# Fitting a nanobody to a fungal cupin domain

The surface this nanobody covers is a patch of loops and short pieces of strand, where acidic side chains flank exposed leucines and open backbone offers hydrogen bonds. It belongs to our target, a cupin type-1 domain-containing protein from Polyporaceae.

The target sequence: MLTQALKQLALAAFVAFAALPTSAKDALQVTAIVGKDMKSTVECWTLDQEYMNVRGMKIQHIGDLTKATYTEMPSDKDFEQGLYTAPNLQFFVIIEGNATITFPTSDEILHVKQGLLYAATDNAATSELGHITVVRAGSRILQLPFKDGVIPEHTSIPGECGKAASQPVRDEL

The starting nanobody: QVQLVESGGGLVQAGGSLRLSCAASGSIFDINRMGWYRQAPGKQRELVAAIIKKGRIYYADSVKGRFTLSRDNAKNTVYLQMNSLKPEDTAVYYCNVSKKLSYWGQGTQVTVSS

This is the structural model for those sequences.
């Protein structure tokens, strides 16, 4: 009786903790370059498409994608792109290499890491200036535009994925 | 194909002025996507000023009130008037146009002596 009641209370408390923000969920998180208030910035997305765990394989559906491109950057020097808004709403992956994205409207720096899935949705309709990109020489890039420009359903929090929010409120004035 | 030619750099004393020019030629460019960037030794290339949508001009905070970007559409040329120059303005200045691809000039050196 008591042991069963304690297990029920512990389960209820655990379920209450499981109702915490989506960051406690195992679904794929994607760092996204987005337009917000006509400025480009970084968010962390949790995708809302089907998610499965099959014997430890974490399988995330990422939506309908079309007109994918594979790009091999020249190997002799870095590629520098000035102010640029995303011409397609897309996912992208740097298969090999890396990139750095900076923003004229903030001090944010996004270091695009090899092998991670990213999104870019800061198009001309949502961002006045876009972002600035440096791609390392010899990088290989997969770009995966969203079919019909339909952004996959997601929830988001500010900032790059994997950078824990340390302070929700500024402590000093 | 787009070609960008910068000119007007040089050595100037602090408080002085310089005017940079960037003439654009070739097919398929957009003067409303032209701007100026600079790179000091050991630093990343940074935006200085750019023409953006609807002819509006963006300035970096470090140059607001001192630098003026202008254009001559008939000559496909943008200018950067740099007044009240400071030693920290010392850099190679690059003209850029960014559309689907980014095109850069070869750069022009600006050196501000104290």
């Amino acid at each position: 009786m008591l042991t069963q009641a304690l297990k029920q209370l512990a389960l209820a408390a655990f379920v209450a903790f499981a109702a915490l923000p989506t960051s406690a969920k195992d679904a794929l998180q994607v760092t996204a370059i987005v337009g917000k208030d006509m400025k480009s910035t970084v968010e962390c997305w949790t995708l809302d498409q089907e998610y499965m765990n099959v014997r430890g394989m974490k399988i995330q559906h990422i939506g309908d994608l079309t007109k994918a491109t594979y790009t091999e950057m020249p190997s002799d020097k870095d590629f520098e792109q000035g102010l640029y808004t995303a011409p397609n709403l897309q996912f992208f992956v740097i298969i090999e290499g890396n990139a750095t994205i900076t923003f004229p409207t903030s001090d944010e720096i996004l270091h695009v890491k090899q092998g991670l899935l990213y999104a870019a949705t800061d198009n001309a309709a949502t961002s006045e200036l876009g972002h600035i990109t440096v791609v390392r020489a010899g990088s290989r890039i997969l770009q995966l535009p969203f079919k019909d420009g339909v952004i996959p359903e997601h929830t988001s929090i500010p900032g790059e994925c994997g950078k824990a929010a340390s302070q929700p409120v500024r402590d000093e004035l | 194909q787009v070609q960008l030619v910068e000119s007007g750099g040089g050595l100037v004393q602090a408080g002085g002025s310089l005017r940079l020019s960037c003439a654009a030629s070739g097919s398929i460019f957009d003067i409303n996507r032209m701007g100026w960037y600079r790179q000091a030794p050991g630093k990343q290339r940074e935006l200085v000023a750019a023409i953006i949508k609807k002819g509006r001009i963006y300035y970096a905070d470090s140059v607001k009130g001192r630098f003026t970007l202008s254009r001559d559409n008939a000559k496909n040329t943008v200018y950067l008037q740099m007044n009240s120059l400071k030693p920290e303005d010392t850099a190679v200045y690059y003209c850029n146009v960014s559309k689907k691809l980014s095109y850069w000039g070869q750069g022009t050196q600006v050196t501000v002596s104290s």

Numbering runs sequentially along each chain and follows no antibody convention. All structures and binding effects here are computed, with a model's interface score standing in for measurement.

At the start, the binder's framework residues Y37, L47 and W104, with S98 and S102 of CDR3, lie along target E80 to L83, and framework R45 forms a salt bridge with E80. Nearby, the binder's CDR2 covers target P104, E128 and L129. Each candidate adds swaps to the current lead, the best design so far, and is compared with it.

## 1. A50V+Y58K

A50V+Y58K, both in CDR2, is far inferior to the start by the score. Binder A50 only grazes target L83, while Y58 rests against target P104 and L129 and hydrogen-bonds to the P104 backbone. The candidate has no reliable predicted pose. Crowding by valine or a charge beside nonpolar residues could be responsible.

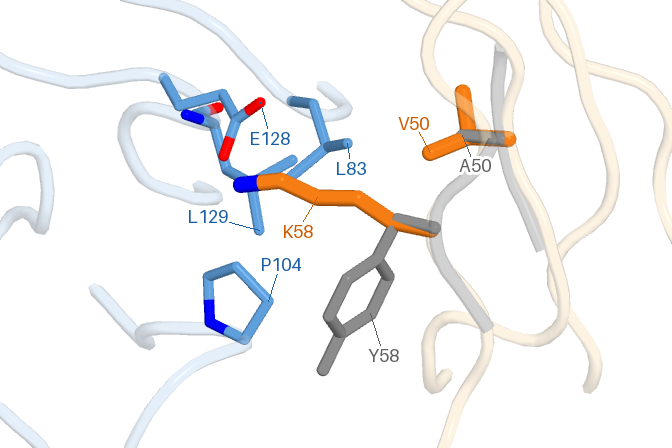
A50V+Y58K overlaid on the earlier pose, with old side chains gray, new ones orange, and target L83, P104, E128 and L129 blue. Only one of the repeated predictions is pictured each time, with dashes for its possible hydrogen bonds; the text follows the consensus of the predictions, so the two can differ.

## 2. I52Y+K100M

With I52Y+K100M, the design is far inferior by the score. In CDR2, I52 lies against target E128 and L129; in CDR3, K100 just brushes target Q81 and Y84. The model cannot place this candidate confidently. Tyrosine may be too large for the isoleucine's space, though the methionine could also contribute.

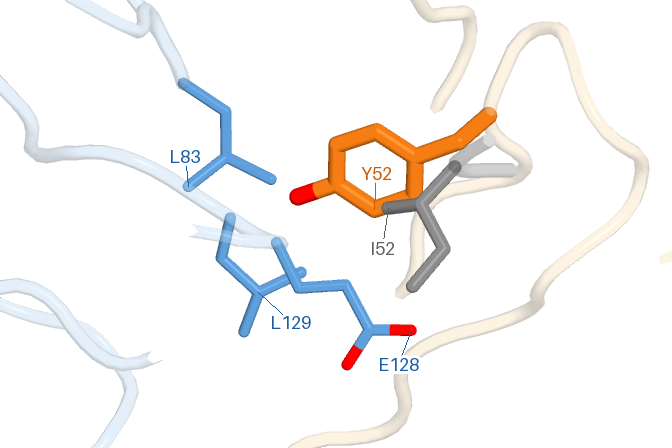
I52Y overlaid on the earlier pose, beside target L83, E128 and L129.

## 3. R56H+K100F

The score puts R56H+K100F far below the current lead. R56, in CDR2, forms a salt bridge with target E128, which a shorter, mostly neutral histidine is unlikely to reproduce. Phenylalanine meanwhile replaces a charge at the edge of CDR3. Without a dependable new pose, we cannot say which change matters.

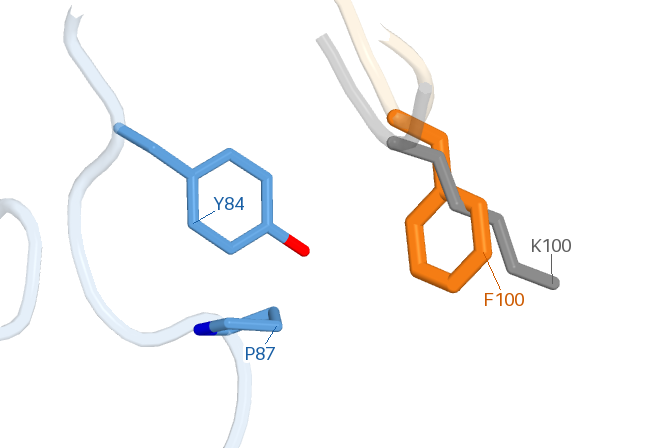
K100F set onto the earlier pose, near target Y84 and P87.

## 4. K53R+S102G

K53R+S102G also proves far inferior. K53 of CDR2 hardly reaches target A124, but S102 of CDR3 sits against target Q81 and hydrogen-bonds with it and the G82 backbone. Glycine removes the hydroxyl and frees the main chain, which might loosen this stretch, although the candidate's pose is too uncertain to show it.

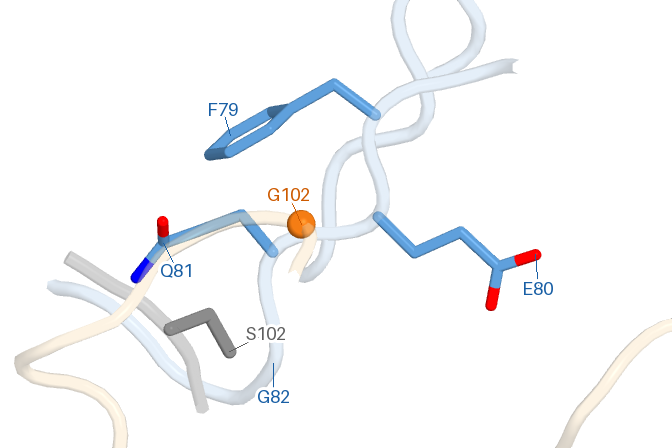
S102G in the earlier pose, alongside target F79, E80, Q81 and G82.

## 5. S98V+L101M

The CDR3 pair S98V+L101M is inferior by a wide margin. Binder S98 nestles against target G82 and hydrogen-bonds to its backbone, whereas L101 only skims target Q81. No trustworthy pose emerges. Valine is branched and has no hydroxyl, so it plausibly fits poorly this close to the target's main chain.

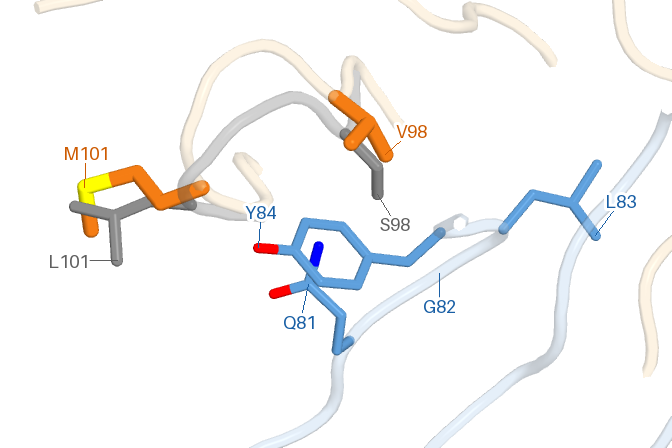
S98V+L101M superimposed on the earlier pose, with target Q81 through Y84.

## 6. R56F+S98N

For R56F+S98N, the score is again far inferior. Phenylalanine cannot keep the binder's salt bridge to target E128. Asparagine is polar, but may be too long to copy the hydrogen bond from S98 to target G82. Both explanations are inferences, since the model settles on no clear arrangement.

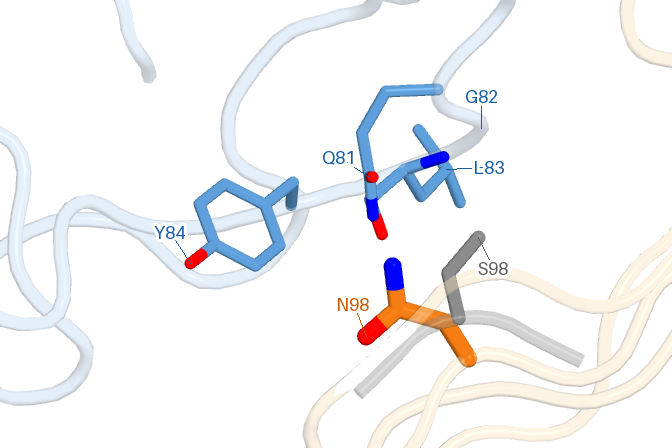
S98N placed in the earlier pose, next to target Q81 through Y84.

## 7. S98F+K99L

S98F+K99L falls far short of the current lead by the score. Binder K99 makes only glancing contact with target Q81 and Y84, while S98 sits right against target G82. Forcing a ring into that serine's place is the more obvious hazard, though we have no credible pose to confirm a clash.

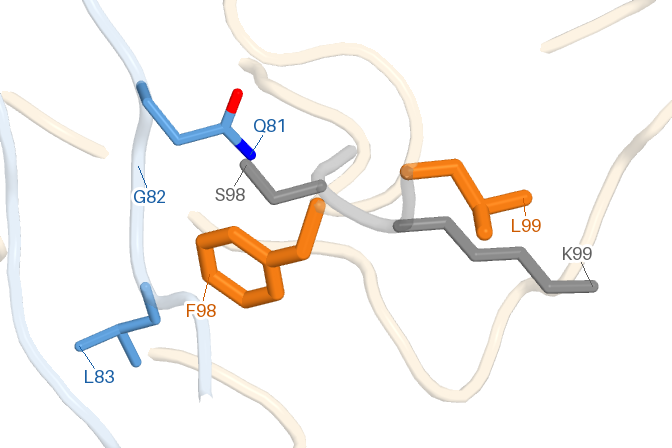
S98F+K99L overlaid on the earlier pose, facing target Q81, G82 and L83.

## 8. R56Y+S102G

Combining R56Y+S102G gives a far inferior design. The binder gives up both the charge that pairs with target E128 and the serine side chain beside target Q81 and G82. Its placement becomes uncertain, perhaps because CDR2 and CDR3 are disturbed together.

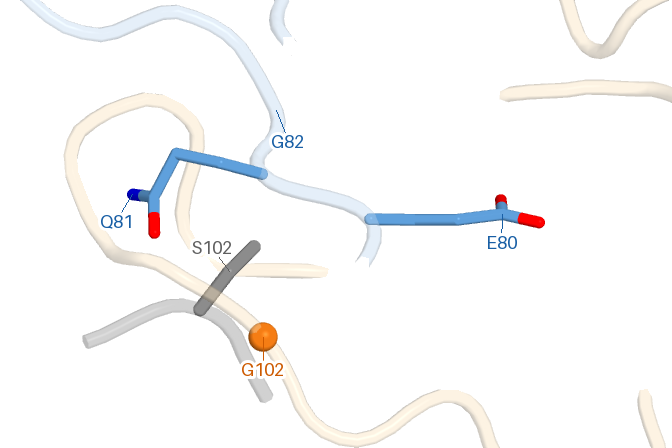
S102G set onto the earlier pose, with target E80, Q81 and G82.

## 9. R56T+S102N

By the score, R56T+S102N is far inferior, so the start remains the current lead. Threonine cannot form a salt bridge with target E128, and asparagine needs more room than serine beside target Q81 and G82. Polarity alone may be insufficient at binder position 102, but the paired swaps and an unresolved pose leave that open.

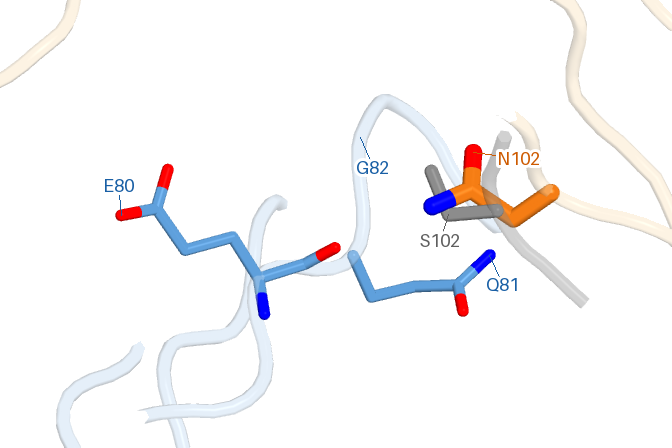
S102N in the earlier pose, beside target E80, Q81 and G82.

## 10. K99L

K99L on its own is superior by the score and becomes the current lead. Like the lysine, this CDR3 leucine only brushes target Q81 and Y84, so its contacts do not explain the gain. It does clarify candidate 7: because K99L helps alone, S98F is the likely cause of that loss.

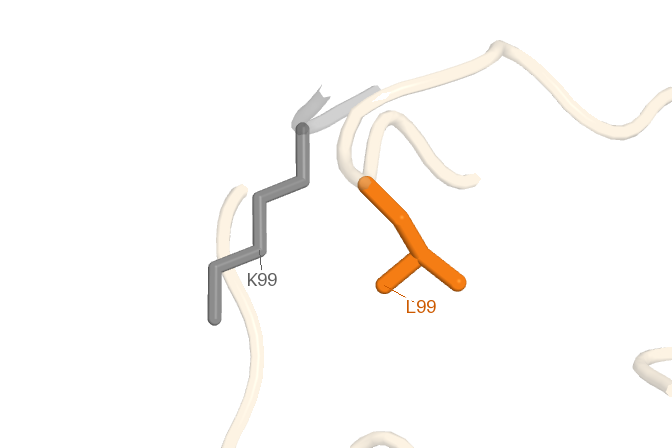
K99L, with no target residue near enough to draw.

## 11. N96M+L101Y

Added to the K99L design, N96M+L101Y is far inferior by the score. In the current lead's CDR3, N96 lightly touches target G82, and L101 now leans on target F79. Both replacements are larger and might crowd the loop, but the new contacts cannot be predicted with confidence.

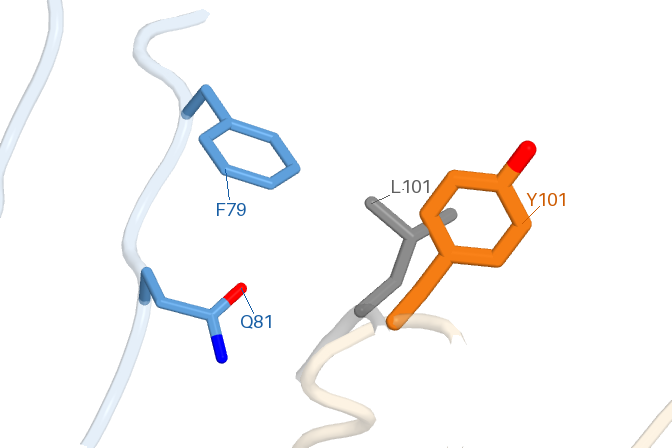
L101Y superimposed on the earlier pose, near target F79 and Q81.

## 12. R56Y+N96Q

R56Y+N96Q comes out far inferior as well. Tyrosine puts a bulky neutral ring where the binder had a salt bridge to target E128, and glutamine lengthens a side chain at the fringe of target G82. The pose is unreliable, and the two effects cannot be separated.

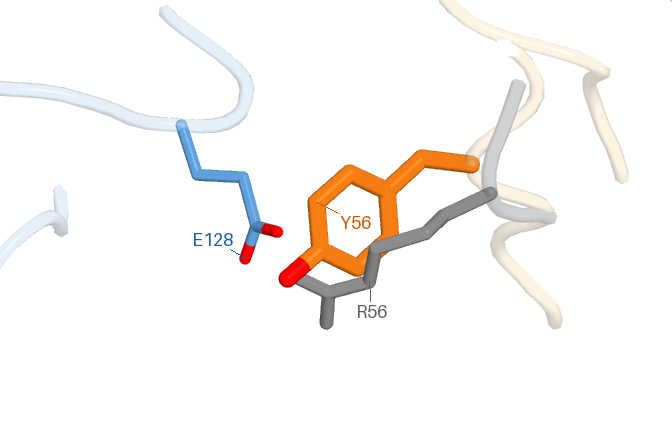
R56Y placed in the earlier pose, opposite target E128.

## 13. I52S+R56V

I52S+R56V is far superior by the score, and both swaps join K99L in the current lead. Where binder I52 pressed against target E128 and L129, S52 touches E128 and hydrogen-bonds to it. V56 rests against that same glutamate, so the salt bridge is dispensable in this setting.

The pose also shifts. R33 of CDR1 gains packing against target L83 and L129 and a hydrogen bond to T85. Binder K53 and Y58 lose hydrogen bonds to the backbones of target A124 and P104, respectively, and Y58 leaves target L129. Smaller CDR2 side chains plausibly let CDR1 settle closer, though neither swap can be credited alone.

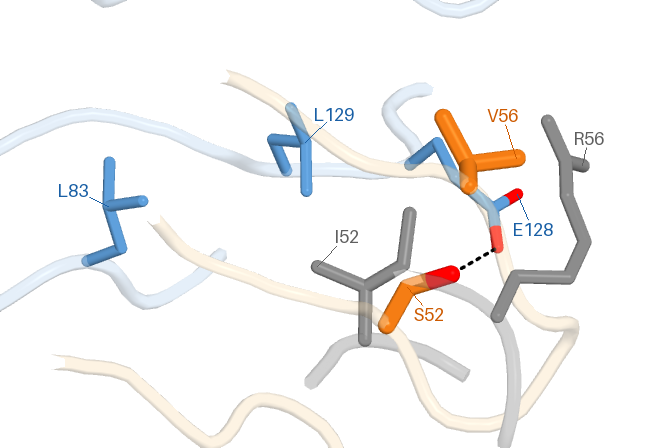
I52S+R56V, with target L83, E128 and L129.

## 14. S98L

The single swap S98L is far inferior to the new lead. In the shifted pose, binder S98 only grazes target L83 and Y84, yet with leucine the model finds no convincing fit. Light contact need not mean spare room. Together with the valine, asparagine and phenylalanine candidates, this suggests that the position needs something small.

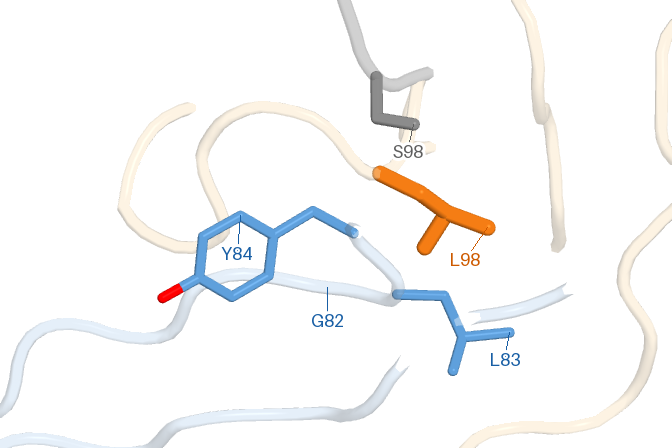
S98L overlaid on the earlier pose, beside target G82, L83 and Y84.

## 15. R33G

R33G, in CDR1, leaves the design far inferior by the score. The arginine lies across target L83, Y84, T85 and L129, hydrogen-bonding to T85 and the E128 backbone. Glycine keeps no consistent contact, and the pose moves: binder Y37 and L47 lose their packing against target G82 and L83, and binder R45 loses its salt bridge to target E80. A side chain filling this space seems to help seat the framework too.

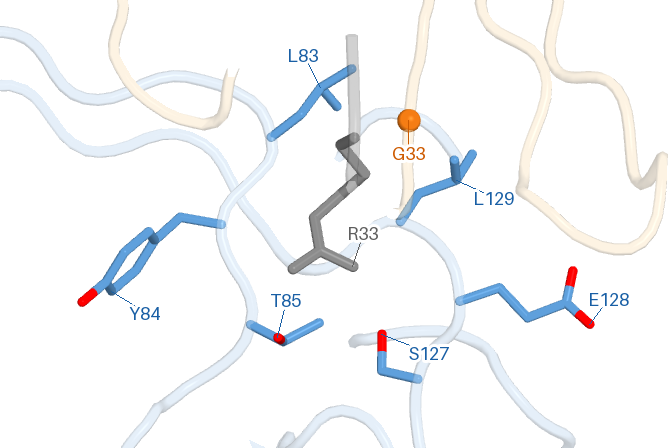
R33G, with target L83, Y84, T85, S127, E128 and L129.

## 16. N96K+L101M

The score rates N96K+L101M far inferior. Binder N96 sits at the margin of target G82 and L83, and L101 lies against target Q81. Lysine would bring a long, charged chain toward uncharged residues, while methionine may fit less snugly than leucine. With the pose in doubt, both ideas remain tentative.

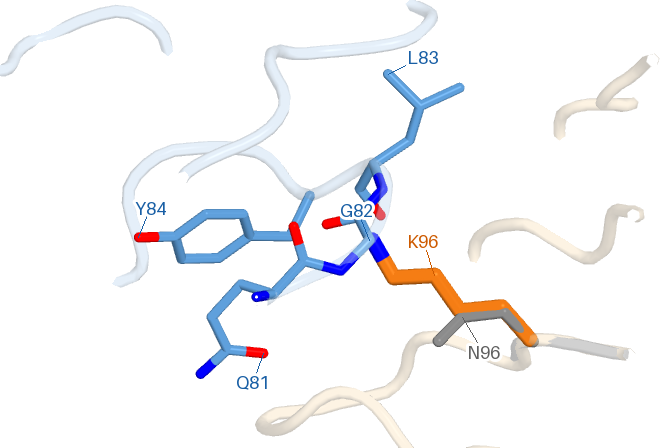
N96K set onto the earlier pose, near target Q81 through Y84.

## 17. Y58V

Y58V is about level with the current lead by the score, and is not carried forward. In CDR2, valine keeps the tyrosine's contact with target P104 and also reaches target L129, as binder V56 now does. The ring and hydroxyl therefore appear unnecessary in this pose, where a smaller nonpolar group serves about equally well.

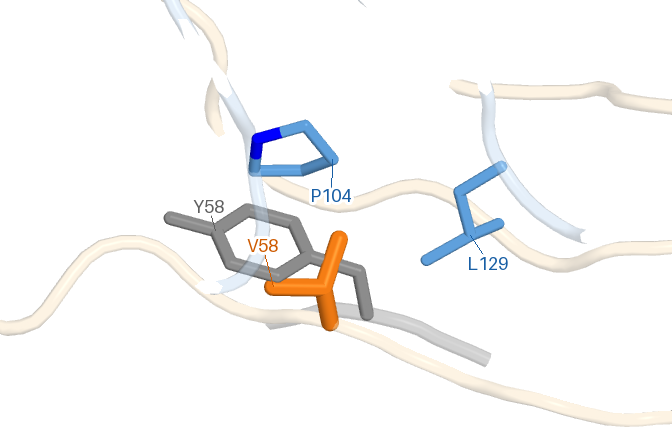
Y58V, next to target P104 and L129.

## 18. R33I+K54S

R33I+K54S is superior by the score, and both swaps are kept. Binder I33 gives up the arginine's hydrogen bonds but still fits against target L83, Y84 and L129, a surface suited to a hydrophobic side chain. In CDR2, S54 hydrogen-bonds to target E128, which the lysine merely leaned on. Binder N32 also picks up a hydrogen bond to target T85, and binder S98 settles against target Y84. Either swap, or both, may account for the gain.

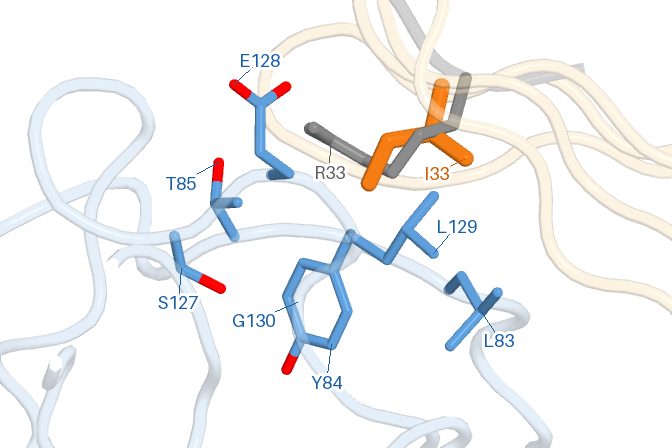
R33I, with target L83 through T85 and S127 through G130.

## What this target wants

The best design is candidate 18, carrying R33I+I52S+K54S+R56V+K99L. It is far superior to the start by the score, and its interface is predicted with confidence.

Its sequence: QVQLVESGGGLVQAGGSLRLSCAASGSIFDINIMGWYRQAPGKQRELVAAISKSGVIYYADSVKGRFTLSRDNAKNTVYLQMNSLKPEDTAVYYCNVSLKLSYWGQGTQVTVSS

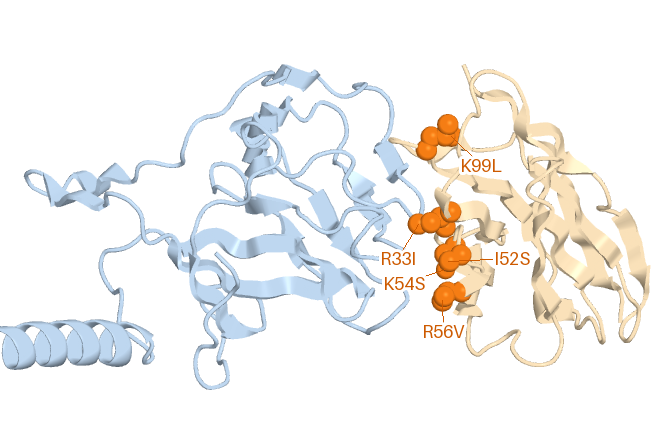
The final complex, with the target pale blue, the binder pale orange, and side chains that differ from the start as orange spheres.

Along target E80 to L83, the predictions favor a binder that engages the backbone, here through Y37, S98, S102 and W104. Binder R45 pairs with target E80, L101 rests on target Q81, and L47 covers target L83 and I132. The framework residues are never swapped, so their importance is inferred from contacts alone.

Over target L83, Y84 and L129, the predictions favor a side chain with nonpolar bulk at binder position 33, such as isoleucine, with neighboring N32 bonding to target T85. Around target E128, they favor small hydrogen-bond donors at binder positions 52 and 54 together with a compact valine at 56; an opposite charge is not required. Binder position 58 accepts tyrosine or valine against target P104, and leucine is preferred to lysine at 99 for reasons that remain unclear.

For predicted binding, the clearest things to avoid are glycine at binder position 33 and larger side chains at 98. Replacing N96, L101 or S102, or putting aromatic rings at 52 or 56, is also disfavored, though that evidence comes only from paired swaps.